# Nanobody edits at the acidic, greasy helix site of a 4-hydroxybenzoyl-CoA thioesterase

This site posed a mixed chemical problem. Its main surface was a helix carrying both acidic and greasy side chains, flanked by a polar tail and a short piece of strand. A binder had to cover the greasy patches while giving the acids something to pair with, since a charge buried without a partner is costly. The target was 4-hydroxybenzoyl-CoA thioesterase from a Planctomycetota bacterium, an enzyme that splits 4-hydroxybenzoyl-CoA into 4-hydroxybenzoate and coenzyme A; the chain shown may be one domain of it. The binder was a nanobody, a single antibody domain that reaches its target mostly through three loops, CDR1 to CDR3. Every structure and every outcome below was computed; none was measured at the bench.

Target sequence: MSCTFKTTRRVEFHETDMAGIVHFANFYKYMEQAEHEYFRSLGLTIVDKQADGSIIGWPRVSAQCSFESPAYYGDLLEIRLNIERIGVKSLTMEYDLWRGKTKIARGRMKTVCCQFTHGSPMQSIAIPEWMLLKFEASMDQAE

Starting nanobody: EVQLVESGGGVVQPGGSLRLSCVASRIIFSLISMAWYRQTPGNQRDWLATIGPLGGSLYADSVKGRFTVSRDNAKNTVYLQMNSLRPEDTALYYCRDKKYKYWGQGTLVTVSS

Residues are numbered sequentially along each chain. In the starting model, the nanobody's CDR2 lay along the target helix: L54 packed on target E129, and the backbones of L54 and G56 each hydrogen-bonded to that same acid. T50 and L58 covered target L133, with L58 also reaching K134. From CDR1, S33 hydrogen-bonded to target E136. In CDR3, K98 packed on E136 and formed a salt bridge with target D140. Two framework residues helped: Y37 hydrogen-bonded to and packed on D140, and W47 packed on target A137 and D140. Each mutant was compared with the parent, the best design at that point.

1. The first mutant carried two edits, S to L at position 33 and G to N at position 52, and its predicted binding was greatly reduced. In the parent, S33 hydrogen-bonded to target E136, while G52 only grazed E129 and L133. Neither new side chain could be placed with confidence. Leucine cannot make a side-chain hydrogen bond, which probably hurt beside an acid, but the two edits were not separated. The parent was kept.

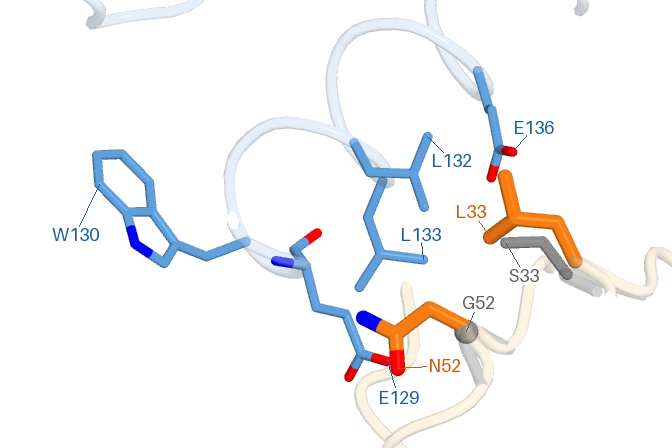
S to L at position 33 and G to N at position 52, laid onto the parent's pose, with the old side chains gray, the new ones orange and target residues E129, L133 and E136 among those in blue. Dashes in these pictures mark polar contacts in a single prediction; some don't hold up in repeat predictions, and the text doesn't count them.

2. Next came G to S at position 52 together with K to Y at position 101, and the modelled interface deteriorated badly. G52 sat lightly against target E129 and L133, and K101, in CDR3, lightly against M139. The model gave no reliable position for either replacement, so the contacts do not explain the drop. Serine is larger than glycine, and that may have mattered in CDR2. The parent stayed in place.

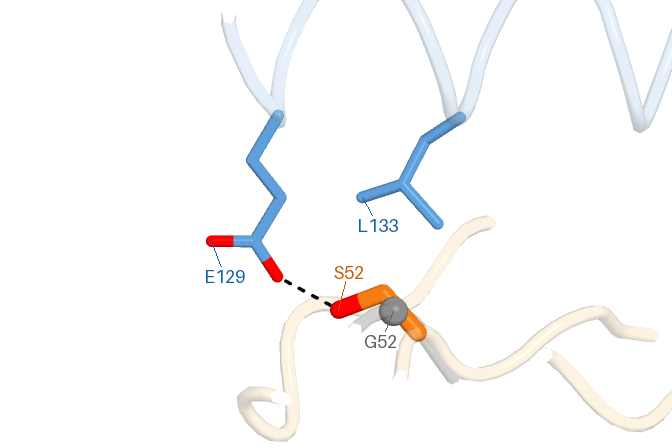
G to S at position 52, near target E129 and L133.

3. With P to L at position 53 as its only edit, this mutant ranked far worse. P53 made slight contact with target E129 and L132, and L53 had no dependable placement. A possible reason is that the rigid proline had helped hold the CDR2 loop in shape, which a flexible leucine would not do. The edit was dropped.

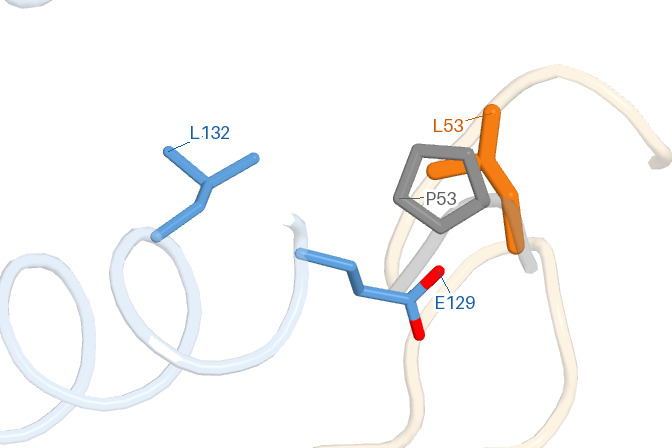
P to L at position 53, near target E129 and L132.

4. L to P at position 54 was predicted to weaken binding by a large margin. L54 had packed on target E129 and hydrogen-bonded to it through its backbone; the model could not settle P54 at all. Proline restricts the backbone, so it plausibly disturbed a position whose backbone was in use. The parent was unchanged.

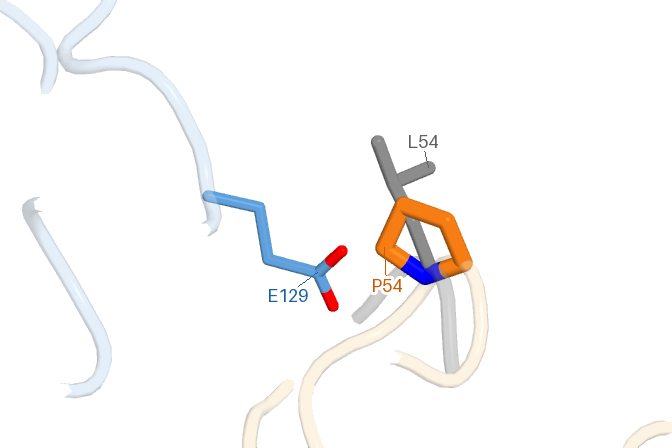
L to P at position 54, beside target E129.

5. Here L to M at position 54 was paired with K to W at position 101, and the mutant ranked worse. The parent's L54 held target E129 by packing and by a backbone hydrogen bond, while K101 made only a light touch on M139. Neither M54 nor W101 was placed reliably. Methionine is also greasy and of similar size to leucine, so the bulky tryptophan may have been the greater burden, though the pair was never split. Neither edit was carried forward.

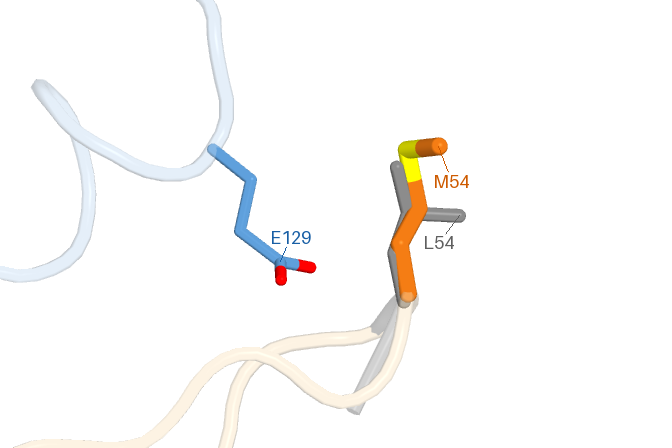
L to M at position 54, beside target E129.

6. G to I at position 56 left the mutant less likely to bind, by the model. G56 had offered target E129 a hydrogen bond from its backbone, and no trustworthy pose emerged for I56. The likeliest reading is one of size: isoleucine put a bulky side chain where there had been none. The parent kept its glycine.

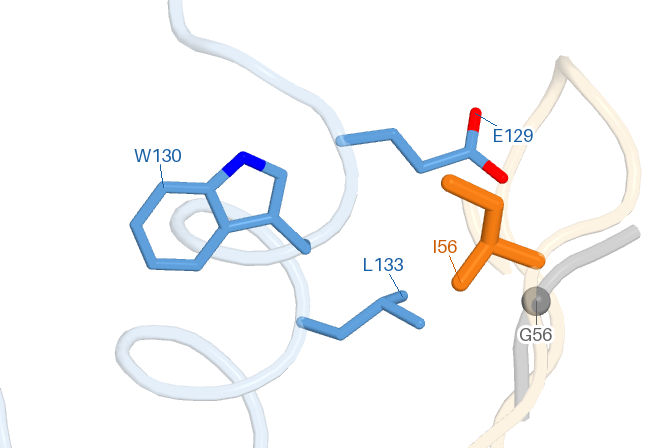
G to I at position 56, near target E129, W130 and L133.

7. Two CDR2 edits, L to T at position 54 and G to R at position 56, came together, and predicted binding was sharply reduced. Both positions had held target E129 through their backbones, and L54 had packed on it as well. The model was unsure of both new residues. Arginine's charge is opposite to that of E129, yet this did not rescue the mutant; its bulk at position 56 may have outweighed the attraction. The parent was retained.

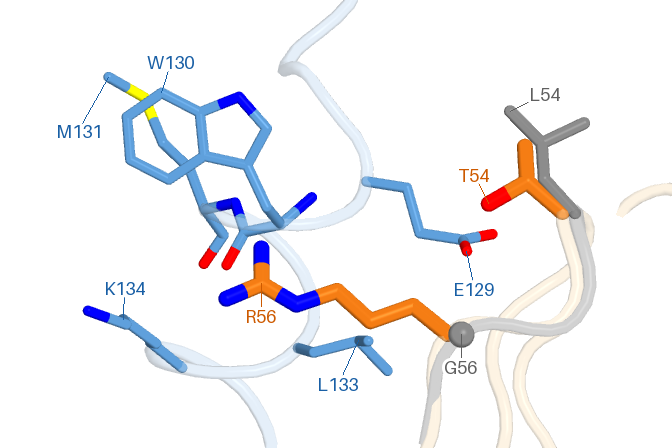
L to T at position 54 and G to R at position 56, laid onto the parent's pose, near target E129, L133 and K134.

8. P to H at position 53 made for a worse-ranking mutant. The old proline had brushed target E129 and L132, and H53 was given no firm position. As with leucine at this site, loss of proline's rigidity is a reasonable guess, not something the contacts show. P53 remained in the parent.

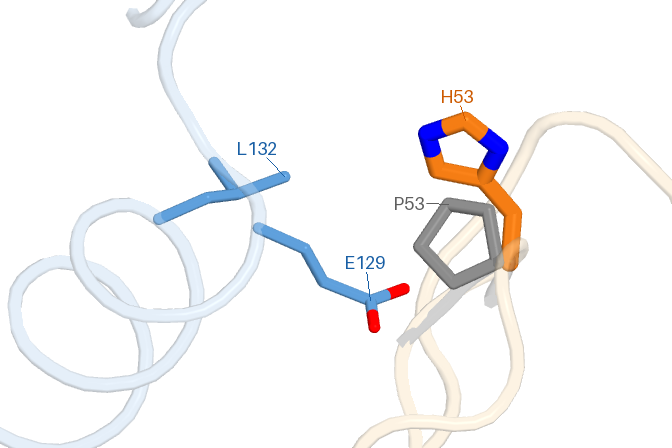
P to H at position 53, near target E129 and L132.

9. This mutant combined S to Y at position 33 with G to R at position 55, and its modelled interface deteriorated. S33 had hydrogen-bonded to target E136, and G55 had skimmed E129. Neither Y33 nor R55 could be located with confidence. Tyrosine can still form hydrogen bonds but is far larger than serine, so crowding is one possibility; the arginine may equally have been at fault. The parent stood.

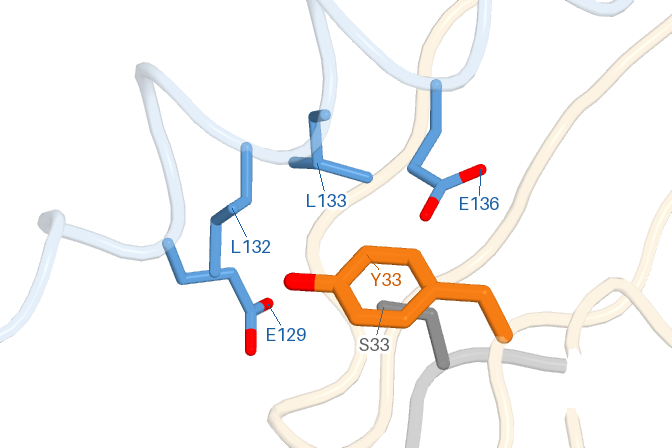
S to Y at position 33, near target E129, L133 and E136.

10. L to A at position 31 and K to M at position 98 were made together, and the mutant was predicted to bind better. Position 31, in CDR1, had no steady target contact before or after. K98 had packed on target E136 and formed a salt bridge with D140; M98 kept the packing, and the nanobody's R96 took over the salt bridge. Y37 and W47 lost their packing on D140. Passing the charge pairing to R96 may have left position 98 free for a greasy chain, but the share of each edit is unknown. Both were carried forward in a new parent.

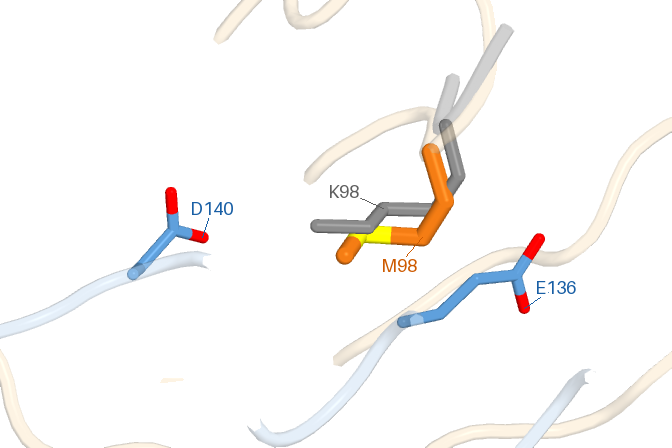
K to M at position 98, near target E136 and D140.

11. G to K at position 52, tested on the new parent, was predicted to weaken binding greatly. The glycine had only grazed target E129 and L133, and K52 had no confident placement. Lysine's positive charge might have been expected to suit E129, so its size was probably the larger factor. The edit was discarded.

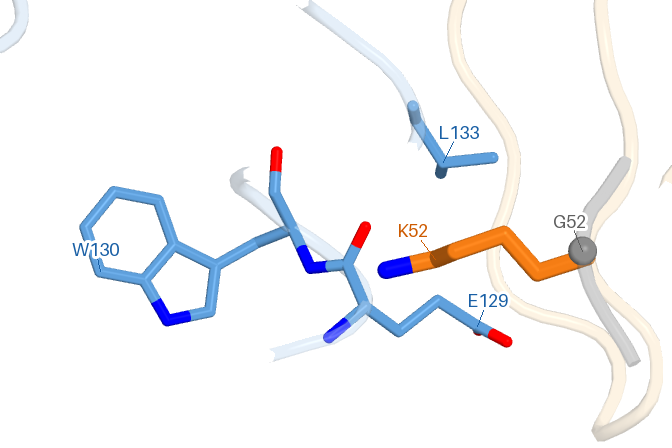
G to K at position 52, laid onto the parent's pose, near target E129, W130 and L133.

12. G to T at position 55 improved predicted binding. T55 touched target E129 as lightly as the glycine had. The gains lay in the framework: Q44 hydrogen-bonded by its side chain to the backbone of target Q141, and R45 and W47 bonded to Q141 through their own backbones. The edit stood alone, so the better ranking belongs to it, but the contacts do not show how it brought about changes elsewhere. T55 joined the parent.

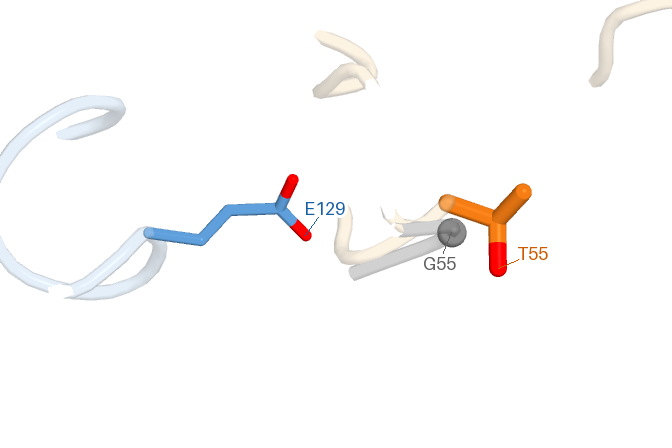
G to T at position 55, beside target E129.

13. T to N at position 50 and S to M at position 57 arrived together, and the modelled interface improved. T50 had packed on target L133. N50 kept that packing and added side-chain hydrogen bonds to the backbone of L133 and to E136, while M57 touched L133 as slightly as the serine had. The backbone of T55 also gained a hydrogen bond to E129. Asparagine's polar side chain suits such bonding, so it probably contributed, though M57 was not tested apart. Both edits entered the parent.

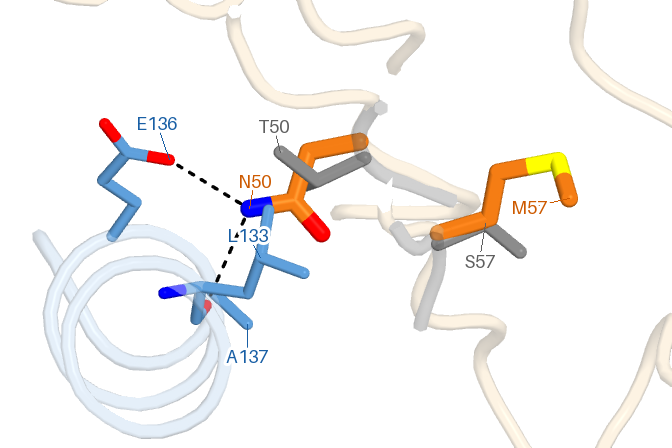
T to N at position 50 and S to M at position 57, near target L133, E136 and A137.

14. T to G at position 55, a return to the original residue, was combined with M to S at position 98, and the mutant ranked worse. G55 kept the backbone hydrogen bond to target E129. S98 still packed on E136 and gained a hydrogen bond to it, and Y37 regained its contacts with D140. Against that, N50 lost its bond to E136, and R45 and W47 lost theirs to Q141. These losses may have outweighed the gains, but neither edit can be blamed alone. The parent was kept.

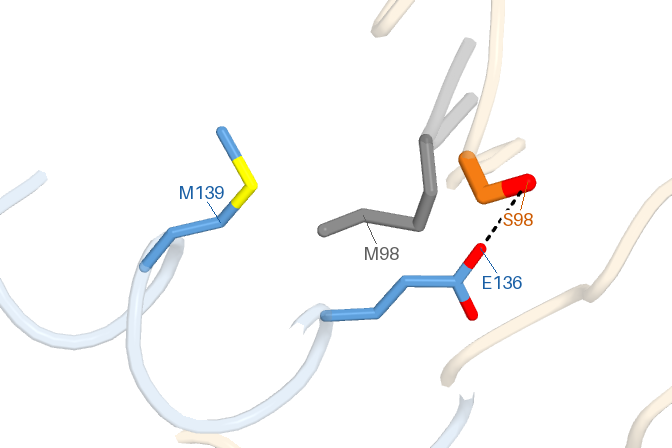
M to S at position 98, near target E136 and M139.

15. S to R at position 33 and G to Q at position 56 together cut predicted binding heavily. S33 had hydrogen-bonded to target E136, and G56 had used its backbone to hold E129. Neither replacement settled into a reliable pose. Arginine's charge opposite E136 was evidently not enough, perhaps because both new side chains were much larger than the old. Neither was adopted.

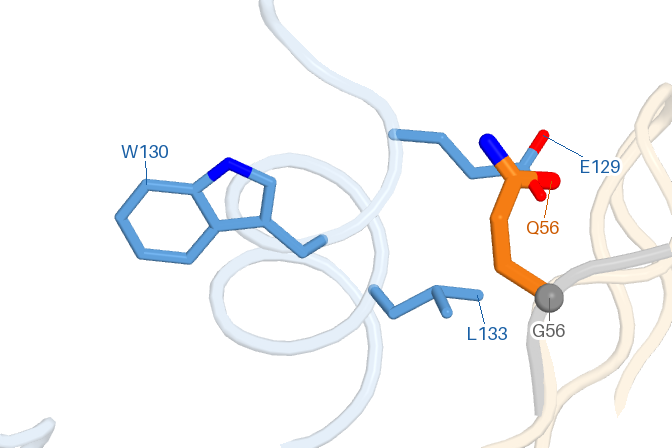
G to Q at position 56, laid onto the parent's pose, near target E129, W130 and L133.

16. L to A at position 54 left predicted binding essentially unchanged. L54 had packed on target E129 and hydrogen-bonded to it through its backbone; A54 lost the packing but kept the bond. This suggests that the backbone contact mattered more here than the leucine side chain. With no gain to carry forward, the parent kept L54.

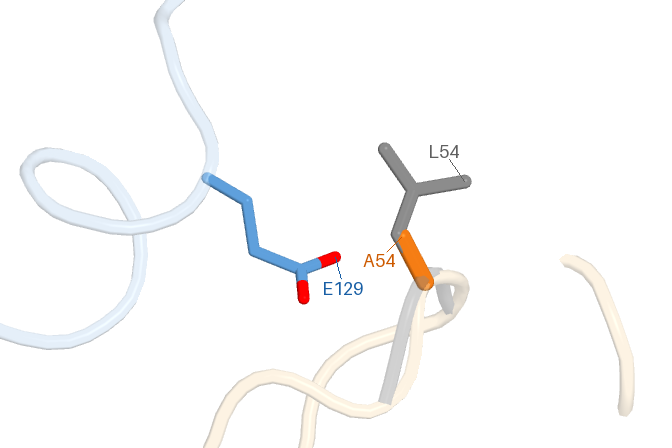
L to A at position 54, beside target E129.

The best design overall was the mutant of paragraph 13, with A31, N50, T55, M57 and M98. It was predicted to bind far better than the starting nanobody, and its modelled interface was confident. Besides the contacts already described, K101 hydrogen-bonded to the backbone of target E84 and packed on M139.

Final nanobody: EVQLVESGGGVVQPGGSLRLSCVASRIIFSAISMAWYRQTPGNQRDWLANIGPLTGMLYADSVKGRFTVSRDNAKNTVYLQMNSLRPEDTALYYCRDMKYKYWGQGTLVTVSS

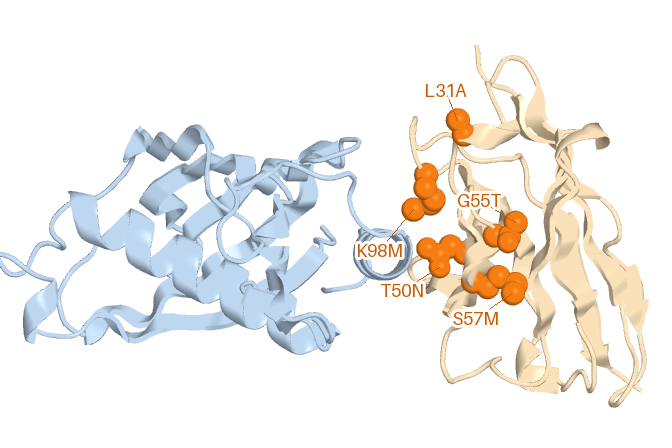
The whole final complex, with the target pale blue, the nanobody pale orange and the side chains that differ from the start shown as orange spheres.

What this target wants, as far as the predictions go, is a close-fitting CDR2 along its helix, with polar or charged partners for the acids around it. The backbones at positions 54, 55 and 56 all held target E129. Position 56 favored glycine: every larger residue tried there ranked worse, although only isoleucine was tested alone. Position 52 also favored glycine, with lysine the clearest evidence against bulk. Proline was favored at position 53 over both leucine and histidine. Position 54 tolerated alanine but not proline, and threonine at position 55 was better than glycine when tested alone.

Around that core, position 50 seemed to suit a small polar side chain that could bond to E136 and the backbone of L133, and L58 supplied greasy cover for L133. Serine at position 33 paired with E136; leucine, tyrosine and arginine there all appeared in worse mutants, always with a second edit. In CDR3, the predictions favored a positive charge at position 96 for D140 and a greasy methionine at position 98 against E136, though that methionine arrived with another edit. Lysine at position 101 looked worth keeping, but its aromatic replacements were never tested alone. The things to avoid were bulk at the CDR2 glycines and the assumption that a positive charge near an acid will help wherever it is placed.